# Designing a minibinder for a Bacteroidota octanoyltransferase

The target is an octanoyltransferase from Bacteroidota: MVRWSALPTVPKDMCNRVEMDSRKVTFQDLGRIRYKEAWDLQERLFQSVLEAKVHRSPSKPQYLLFCEHEPVYTLGKSGKRQNLLIAEHLCRSRNIDFYPIDRGGDITYHGPGQLVAYPIIDMEEFRIGVKAYVHKLEDVVIATLRSFGIEGEKDEKAMGVWIDAAHPAKARKICAIGVRTSRFVTMHGLALNVNTDLDYFNYINPCGFTDRGVTSMRRELGREVNFREVEERMKVSFVEQFGMELVEEQVACTCRKKMA

The starting minibinder is: GLDELVAAIDYGMPDEDLFDVTYALAERYPVDDVIEAYKKQKLTPDNKEAINSGIENAVYKGTGPELSYEDAPNYLDQ

The predicted pose of the binder on its target:
């Protein structure tokens, strides 16, 4: 067996990376925020990472944002035109925001009790490609859930984290994942149902014939879950799974944090 | 040669080290040759993901088109 350092024909200095692998990530808890405001912030941060990358800046920024949203439905790039028209009608009748957006996937719901995480990172710093990135997001959630005694699973055919994934009649999604990448820089991310009002998911599947349900930590445990404890556990899981160094600095953000 | 180098890799090494070795090989040798050399090896799913990530990063080097999960290349499954 031969280790990397024992391969004399592949010099270490052939790596084109300018600084050493920096995994420093600025963490910010946005609190409760409207979807559009968080989306605009993501776009600004995403562009700042891209600009730093293109100009080979010695201090490339990277971010991890946590938030909850006011009730909203979003339709990703895989969304069908029919679902767009139905979702807009339902949202108007229920006074719920709706956005067609640039992440992968179809329609989903965000709202109070759902922990949303948006990594704005350069995958090259973490030595991963797109599929590996999604798998690491799933691993973060699975590790977080395990600390609460919930066994989450991956499904090879459907992004996200599932309960009872191998049992079609019982399989239920606890975390949705949808991402956008450009030049290995990421935005969007994951949405974990902690105390989420799951009835909102029923409004976007009016037929009810297919498939796999949704669930939450509250439903699986049979009790209200401490949202801040889930946030702290997920931060630990990001550090462990990605090898991130999380630092808390003030991000240029127009939203106001709510103090307890 | 390349086949001998790839056969000598310790496939029990950390995924990030396998990524780095693969990236360096893909910079030194034609990518198609690197892919064919790896296809001759017994690889775990973790090995395949690390190798695929290394090739993907080497091919694009922080440039190139947007990649979706569904459209991302799987170099070893051809």
């Amino acid at each position: 067996m031969v280790r990397w350092s024992a391969l004399p024909t592949v010099p270490k200095d052939m790596c084109n990376r300018v600084e050493m692998d920096s995994r420093k990530v600025t963490f910010q808890d946005l609190g409760r925020i409207r979807y559009k405001e968080a989306w605009d912030l993501q776009e600004r941060l995403f562009q700042s990472v891209l600009e730093a990358k293109v100009h080979r800046s010695p201090s490339k920024p990277q971010y991890l944002l946590f938030c909850e949203h006011e009730p909203v439905y979003t339709l990703g790039k895989s969304g069908k035109r029919q679902n767009l028209l139905i979702a807009e009608h339902l949202c108007r009748s229920r006074n719920i925001d709706f956005y067609p957006i640039d992440r992968g996937g179809d329609i989903t719901y965000h709202g109070p009790g759902q922990l949303v995480a948006y990594p704005i990172i350069d995958m090259e710093e973490f030595r991963i490609g797109v599929k590996a990135y999604v798998h690491k997001l799933e691993d973060v959630v699975i590790a977080t859930l395990r600390s609460f005694g919930i066994e989450g699973e991956k499904d090879e055919k459907a992004m996200g984290v599932w309960i009872d994934a191998a049992h079609p009649a019982k399989a239920r999604k606890i975390c949705a994942i949808g991402v956008r990448t450009s030049r290995f820089v990421t935005m969007h991310g994951l949405a974990l149902n902690v105390n989420t009002d799951l009835d909102y998911f029923n409004y976007i599947n009016p037929c009810g014939f297919t498939d796999r349900g949704v669930t939450s930590m509250r439903r699986e445990l049979g009790r209200e879950v401490n949202f801040r404890e889930v946030e702290e556990r997920m931060k630990v899981s990001f550090v462990e799974q990605f090898g991130m160094e999380l630092v808390e600095e003030q991000v240029a953000c127009t939203c106001r944090k709510k103090m307890a | 040669g390349l086949d001998e180098l790839v056969a000598a890799i310790d496939y029990g090494m950390p995924d990030e080290d396998l990524f780095d070795v693969t990236y360096a090989l893909a910079e030194r040798y034609p990518v198609d040759d690197v892919i064919e050399a790896y296809k001759k090896q017994k690889l775990t799913p973790d090995n395949k993901e690390a190798i695929n990530s290394g090739i993907e990063n080497a091919v694009y080097k922080g440039t190139g088109p947007e990649l979706s999960y569904e459209d991302a290349p799987n170099y070893l499954d051809q």

All structures and effects on binding here are computed estimates, and none has been tested experimentally.

## The binder's early loop, helix 2 and K61

Does I9Y improve this binder's predicted affinity? No, it holds steady. Neither isoleucine nor tyrosine keeps a contact with the target from this loop, so the aromatic ring seems to have nothing to work with. The starting design remains the template for the next candidate.

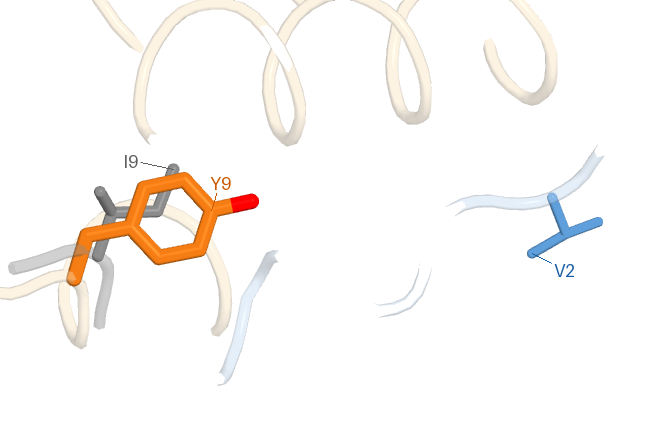
The binder's I9Y substitution near target V2, with the old side chain gray, the new one orange and the target blue. Each close-up shows one of several predicted models, with close polar atoms joined by dashes; the text follows the consensus of the predictions, so the two can differ.

Does F19L/K61E tend to improve or spoil modelled binding? It spoils it badly. In the template, F19 lies against the target's R127, while K61 only grazes target E124 and F184. Losing a ring beside arginine could hurt, as could placing an acid near E124, but the candidate cannot be placed reliably on the target, so neither explanation can be checked.

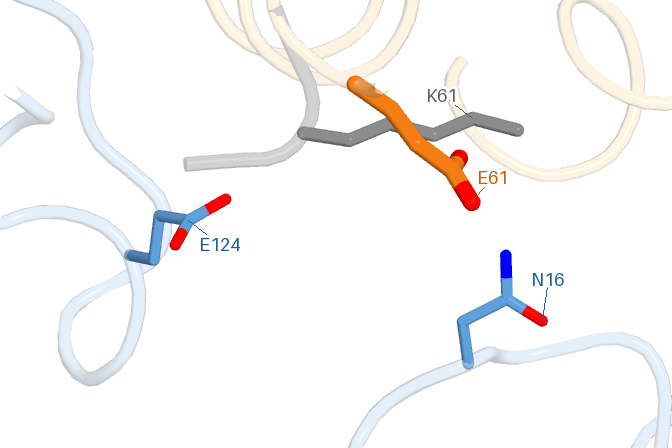
K61E, laid onto the earlier design's pose, with target N16 and E124.

How does E16L/D20E affect the predicted bound state? It destabilises it. The binder's E16 forms a salt bridge with target R23 and rests against R127, and leucine does neither. E20 preserves the salt bridge that D20 makes to R127, so the missing charge at 16 is the likelier cause, although neither substitution is tried alone.

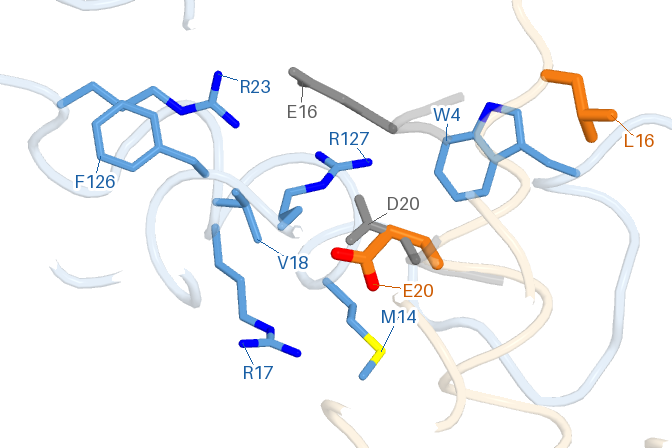
E16L/D20E with target residues including R23, F126 and R127.

## Helix 4 and the C-terminal stretch

Is affinity expected to rise with N57H? Yes, it improves. Histidine keeps asparagine's hydrogen bond to the backbone of target I128 and its contact with F184, and also reaches E124 as the binder settles into a shifted position. The ring plausibly covers more surface without sacrificing the polar bond. This candidate becomes the template.

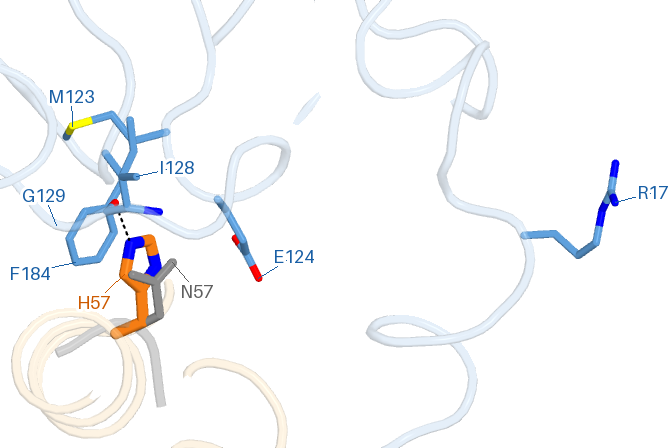
N57H with target residues including M123, E124, I128 and F184.

Is Y69T predicted to help or harm binding? It harms it. Tyrosine lies against the target's K131, V134 and M159. Threonine keeps the last two and picks up V179, but loses K131. A small side chain probably cannot cover this largely greasy patch as a ring does.

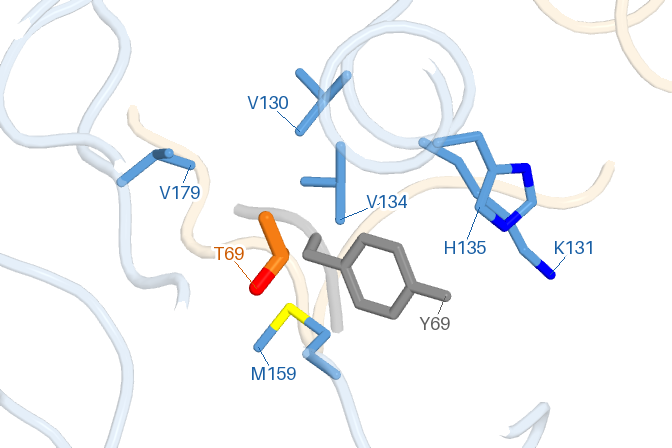
Y69T with target residues including K131, V134, M159 and V179.

What does G64D do to the modelled bound state? It stabilises it. Glycine makes no lasting contact, whereas aspartate hydrogen-bonds to target S182 and the backbone of R183, and nestles against that arginine. The binder's neighbouring P65 gains a backbone hydrogen bond to R183 and contact with F184. Securing this loop apparently outweighs the loss of the salt bridge from binder E66 to target R180. G64D joins N57H in the template.

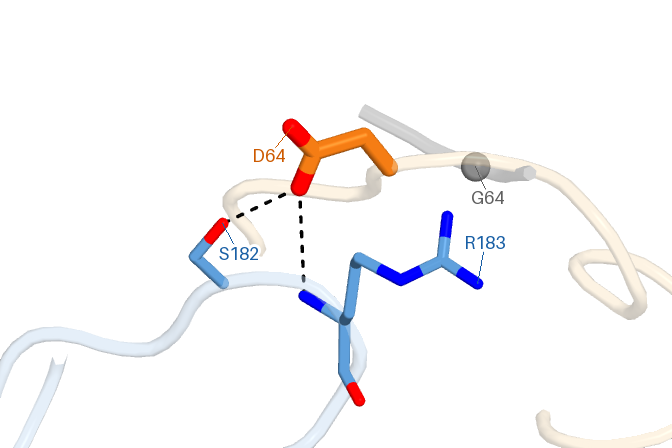
G64D with target S182 and R183.

Does A72I raise the computed affinity? No, affinity drops. Alanine already touches target K131, and isoleucine adds a backbone hydrogen bond to it and a contact with V130. These gains do not explain the decline, and they show that more contacts need not make a better design.

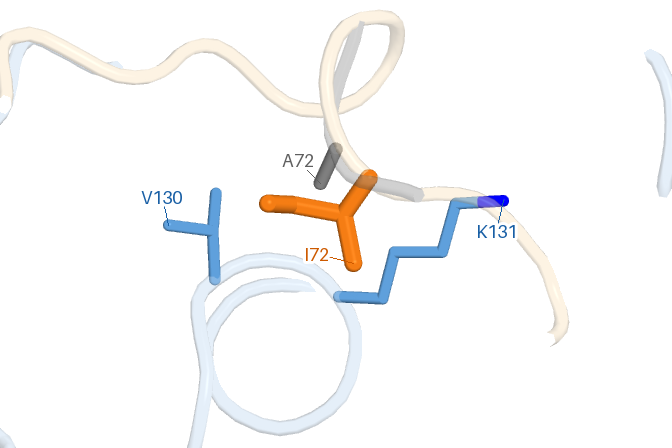
A72I with target V130 and K131.

## Along helix 2

Does A24E tend to strengthen or weaken predicted binding? It seems to do neither. Alanine only brushes target M14, and glutamate finds no regular partner. The binder's D10 and M13 pick up contacts with target R3 to no evident benefit, and the template is unchanged.

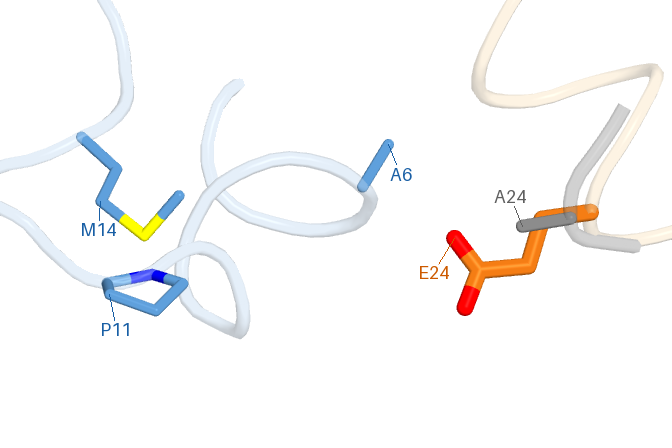
A24E with target A6, P11 and M14.

How does the modelled complex respond to V21I? Its stability is essentially unaltered. Valine has no persistent contact in this template, and isoleucine just skims target W4. One extra carbon at the rim seems too little to matter, and valine stays.

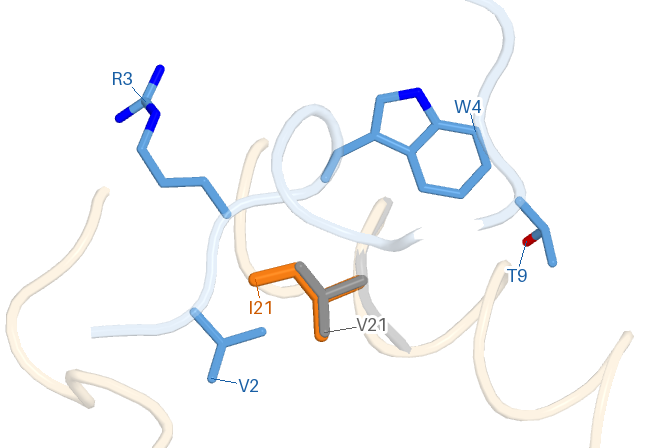
V21I with target V2, R3, W4 and T9.

## Around the target's V130 and F184

Does E56D/Y60G improve the expected affinity? No, affinity falls sharply. The binder's E56 hydrogen-bonds to the backbone of target V130 and lies against G129 and F184, while the shorter aspartate keeps only F184. Y60 also leans on F184, which glycine hardly reaches. Lost reach, lost aromatic surface and glycine's tendency to loosen a helix may all contribute.

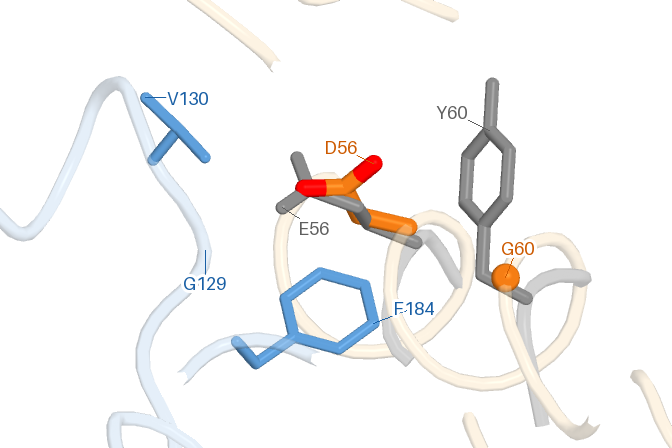
E56D/Y60G with target G129, V130 and F184.

Is Y23M/L67Q likely to improve or spoil binding? It is predicted to spoil it severely. Methionine gives up Y23's faint contacts with target M14 and R17. Glutamine keeps L67's contact with target V130 and its backbone hydrogen bond to T181, but sets a polar amide against a hydrophobic neighbour. Binder P65 also lets go of target R183 and F184, though E66 recovers its salt bridge to R180. The polar side chain at 67 is a reasonable suspect, but the pair cannot be separated.

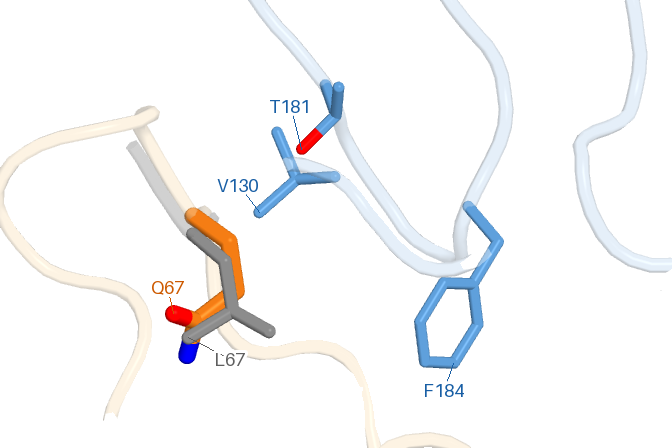
L67Q with target V130, T181 and F184.

What is the impact of D64G/P65I on the computed bound state? It is about as stable as before. Both positions lose their hold on target residues 182 to 184, and binder L67 and Y69 lose contacts too. However, the binder repositions, bringing its Y60 against target R183 with a hydrogen bond and its V21 against W4. These may compensate, suggesting that D64's value depends on its surroundings. The template keeps D64 and P65.

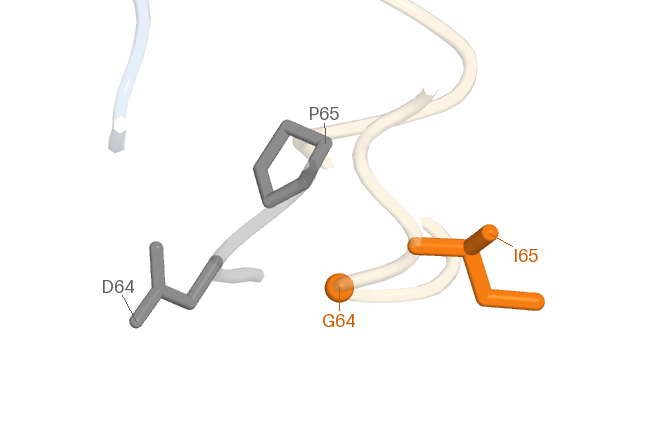
D64G/P65I, with the old binder laid onto the new pose and no target residue close enough to draw.

Does A24E/P65K improve predicted affinity? Yes, it does. E24 again has no partner, and A24E alone was neutral on this same template, which points to P65K or the combination. Lysine itself only brushes target R183, giving up proline's backbone hydrogen bond there and its contact with F184, and binder D64 sits less snugly against R183. Meanwhile, binder G62 gains a backbone hydrogen bond to R183, H57 reaches target M123, and E66 lies against R180. Removing the rigid proline may let its neighbours fit better. Both substitutions enter the template.

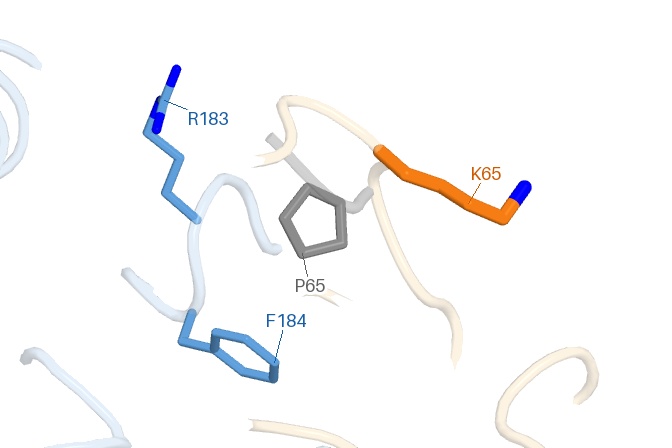
P65K with target R183 and F184.

## Facing the target's R127, K131 and H135

Does D20P/E49K tend to help or hinder modelled binding? It hinders it. Proline still touches target R127 but cannot make D20's salt bridge, and it may distort helix 2. K49 loses glutamate's contact with target A132 and its hydrogen bond to H135, and brings a positive charge close to K154. Either lost acid could account for the decline.

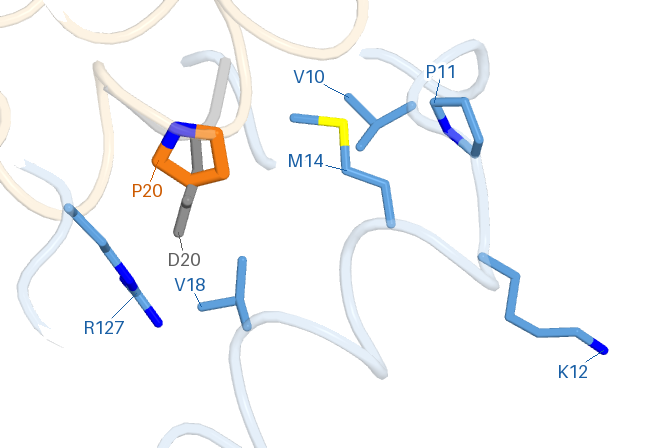
D20P with target residues including M14, V18 and R127.

How would you characterise the effect of Y69E/A72E on the predicted bound state? It is destabilised. E69 keeps target M159 and hydrogen-bonds to the backbone of V179, but loses tyrosine's contacts with K131, V134 and H135. E72 touches target V130 and K131 without forming a salt bridge. The binder shifts, and its H57 leaves target M123. The result echoes the separate losses on replacing Y69 and enlarging A72.

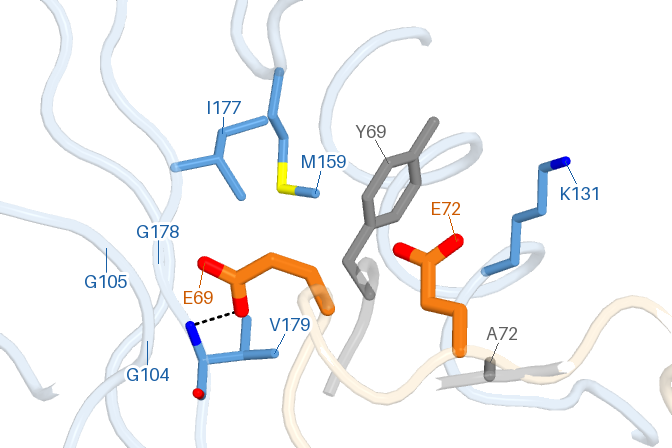
Y69E/A72E with target residues including K131, M159 and V179.

## The whole interface

The best design carries A24E/N57H/G64D/P65K and is predicted to bind far better than the start, with a confidently modelled interface: GLDELVAAIDYGMPDEDLFDVTYELAERYPVDDVIEAYKKQKLTPDNKEAINSGIEHAVYKGTDKELSYEDAPNYLDQ

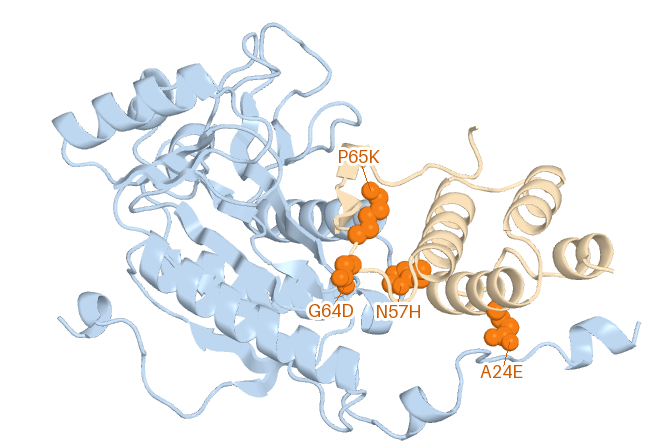
The final complex, with the target pale blue, the binder pale orange and the side chains that differ from the start as orange spheres.

The predictions favor a helix 4 that combines surface coverage with hydrogen bonds to the target's backbone. Binder H57, E56 and Y60 gather around target F184, while H57, S53 and E56 bond to target I128, G129 and V130 respectively. Histidine does better than asparagine at 57, and shortening 56 and 60 together is very costly.

They also favor acids facing the target's basic residues. In the final model, binder E16 pairs with R23, D20 with R127, D64 with R183, and E66 with K77 and R180, while E49 hydrogen-bonds to H135. Much of this evidence comes from paired substitutions, and E66 is never varied. Lysine at binder position 65 appears to help through its neighbours.

Among the binder's less polar positions, the models favor tyrosine at 69 over the target's K131, V134 and M159, and a small alanine at 72. F19 and L67 are best kept, since the pairs that replace them fare very poorly. Avoid stripping the interface acids, trading aromatic rings for small side chains or adding bulk at 72, and expect little from the single substitutions tried at the peripheral positions 9, 21 and 24.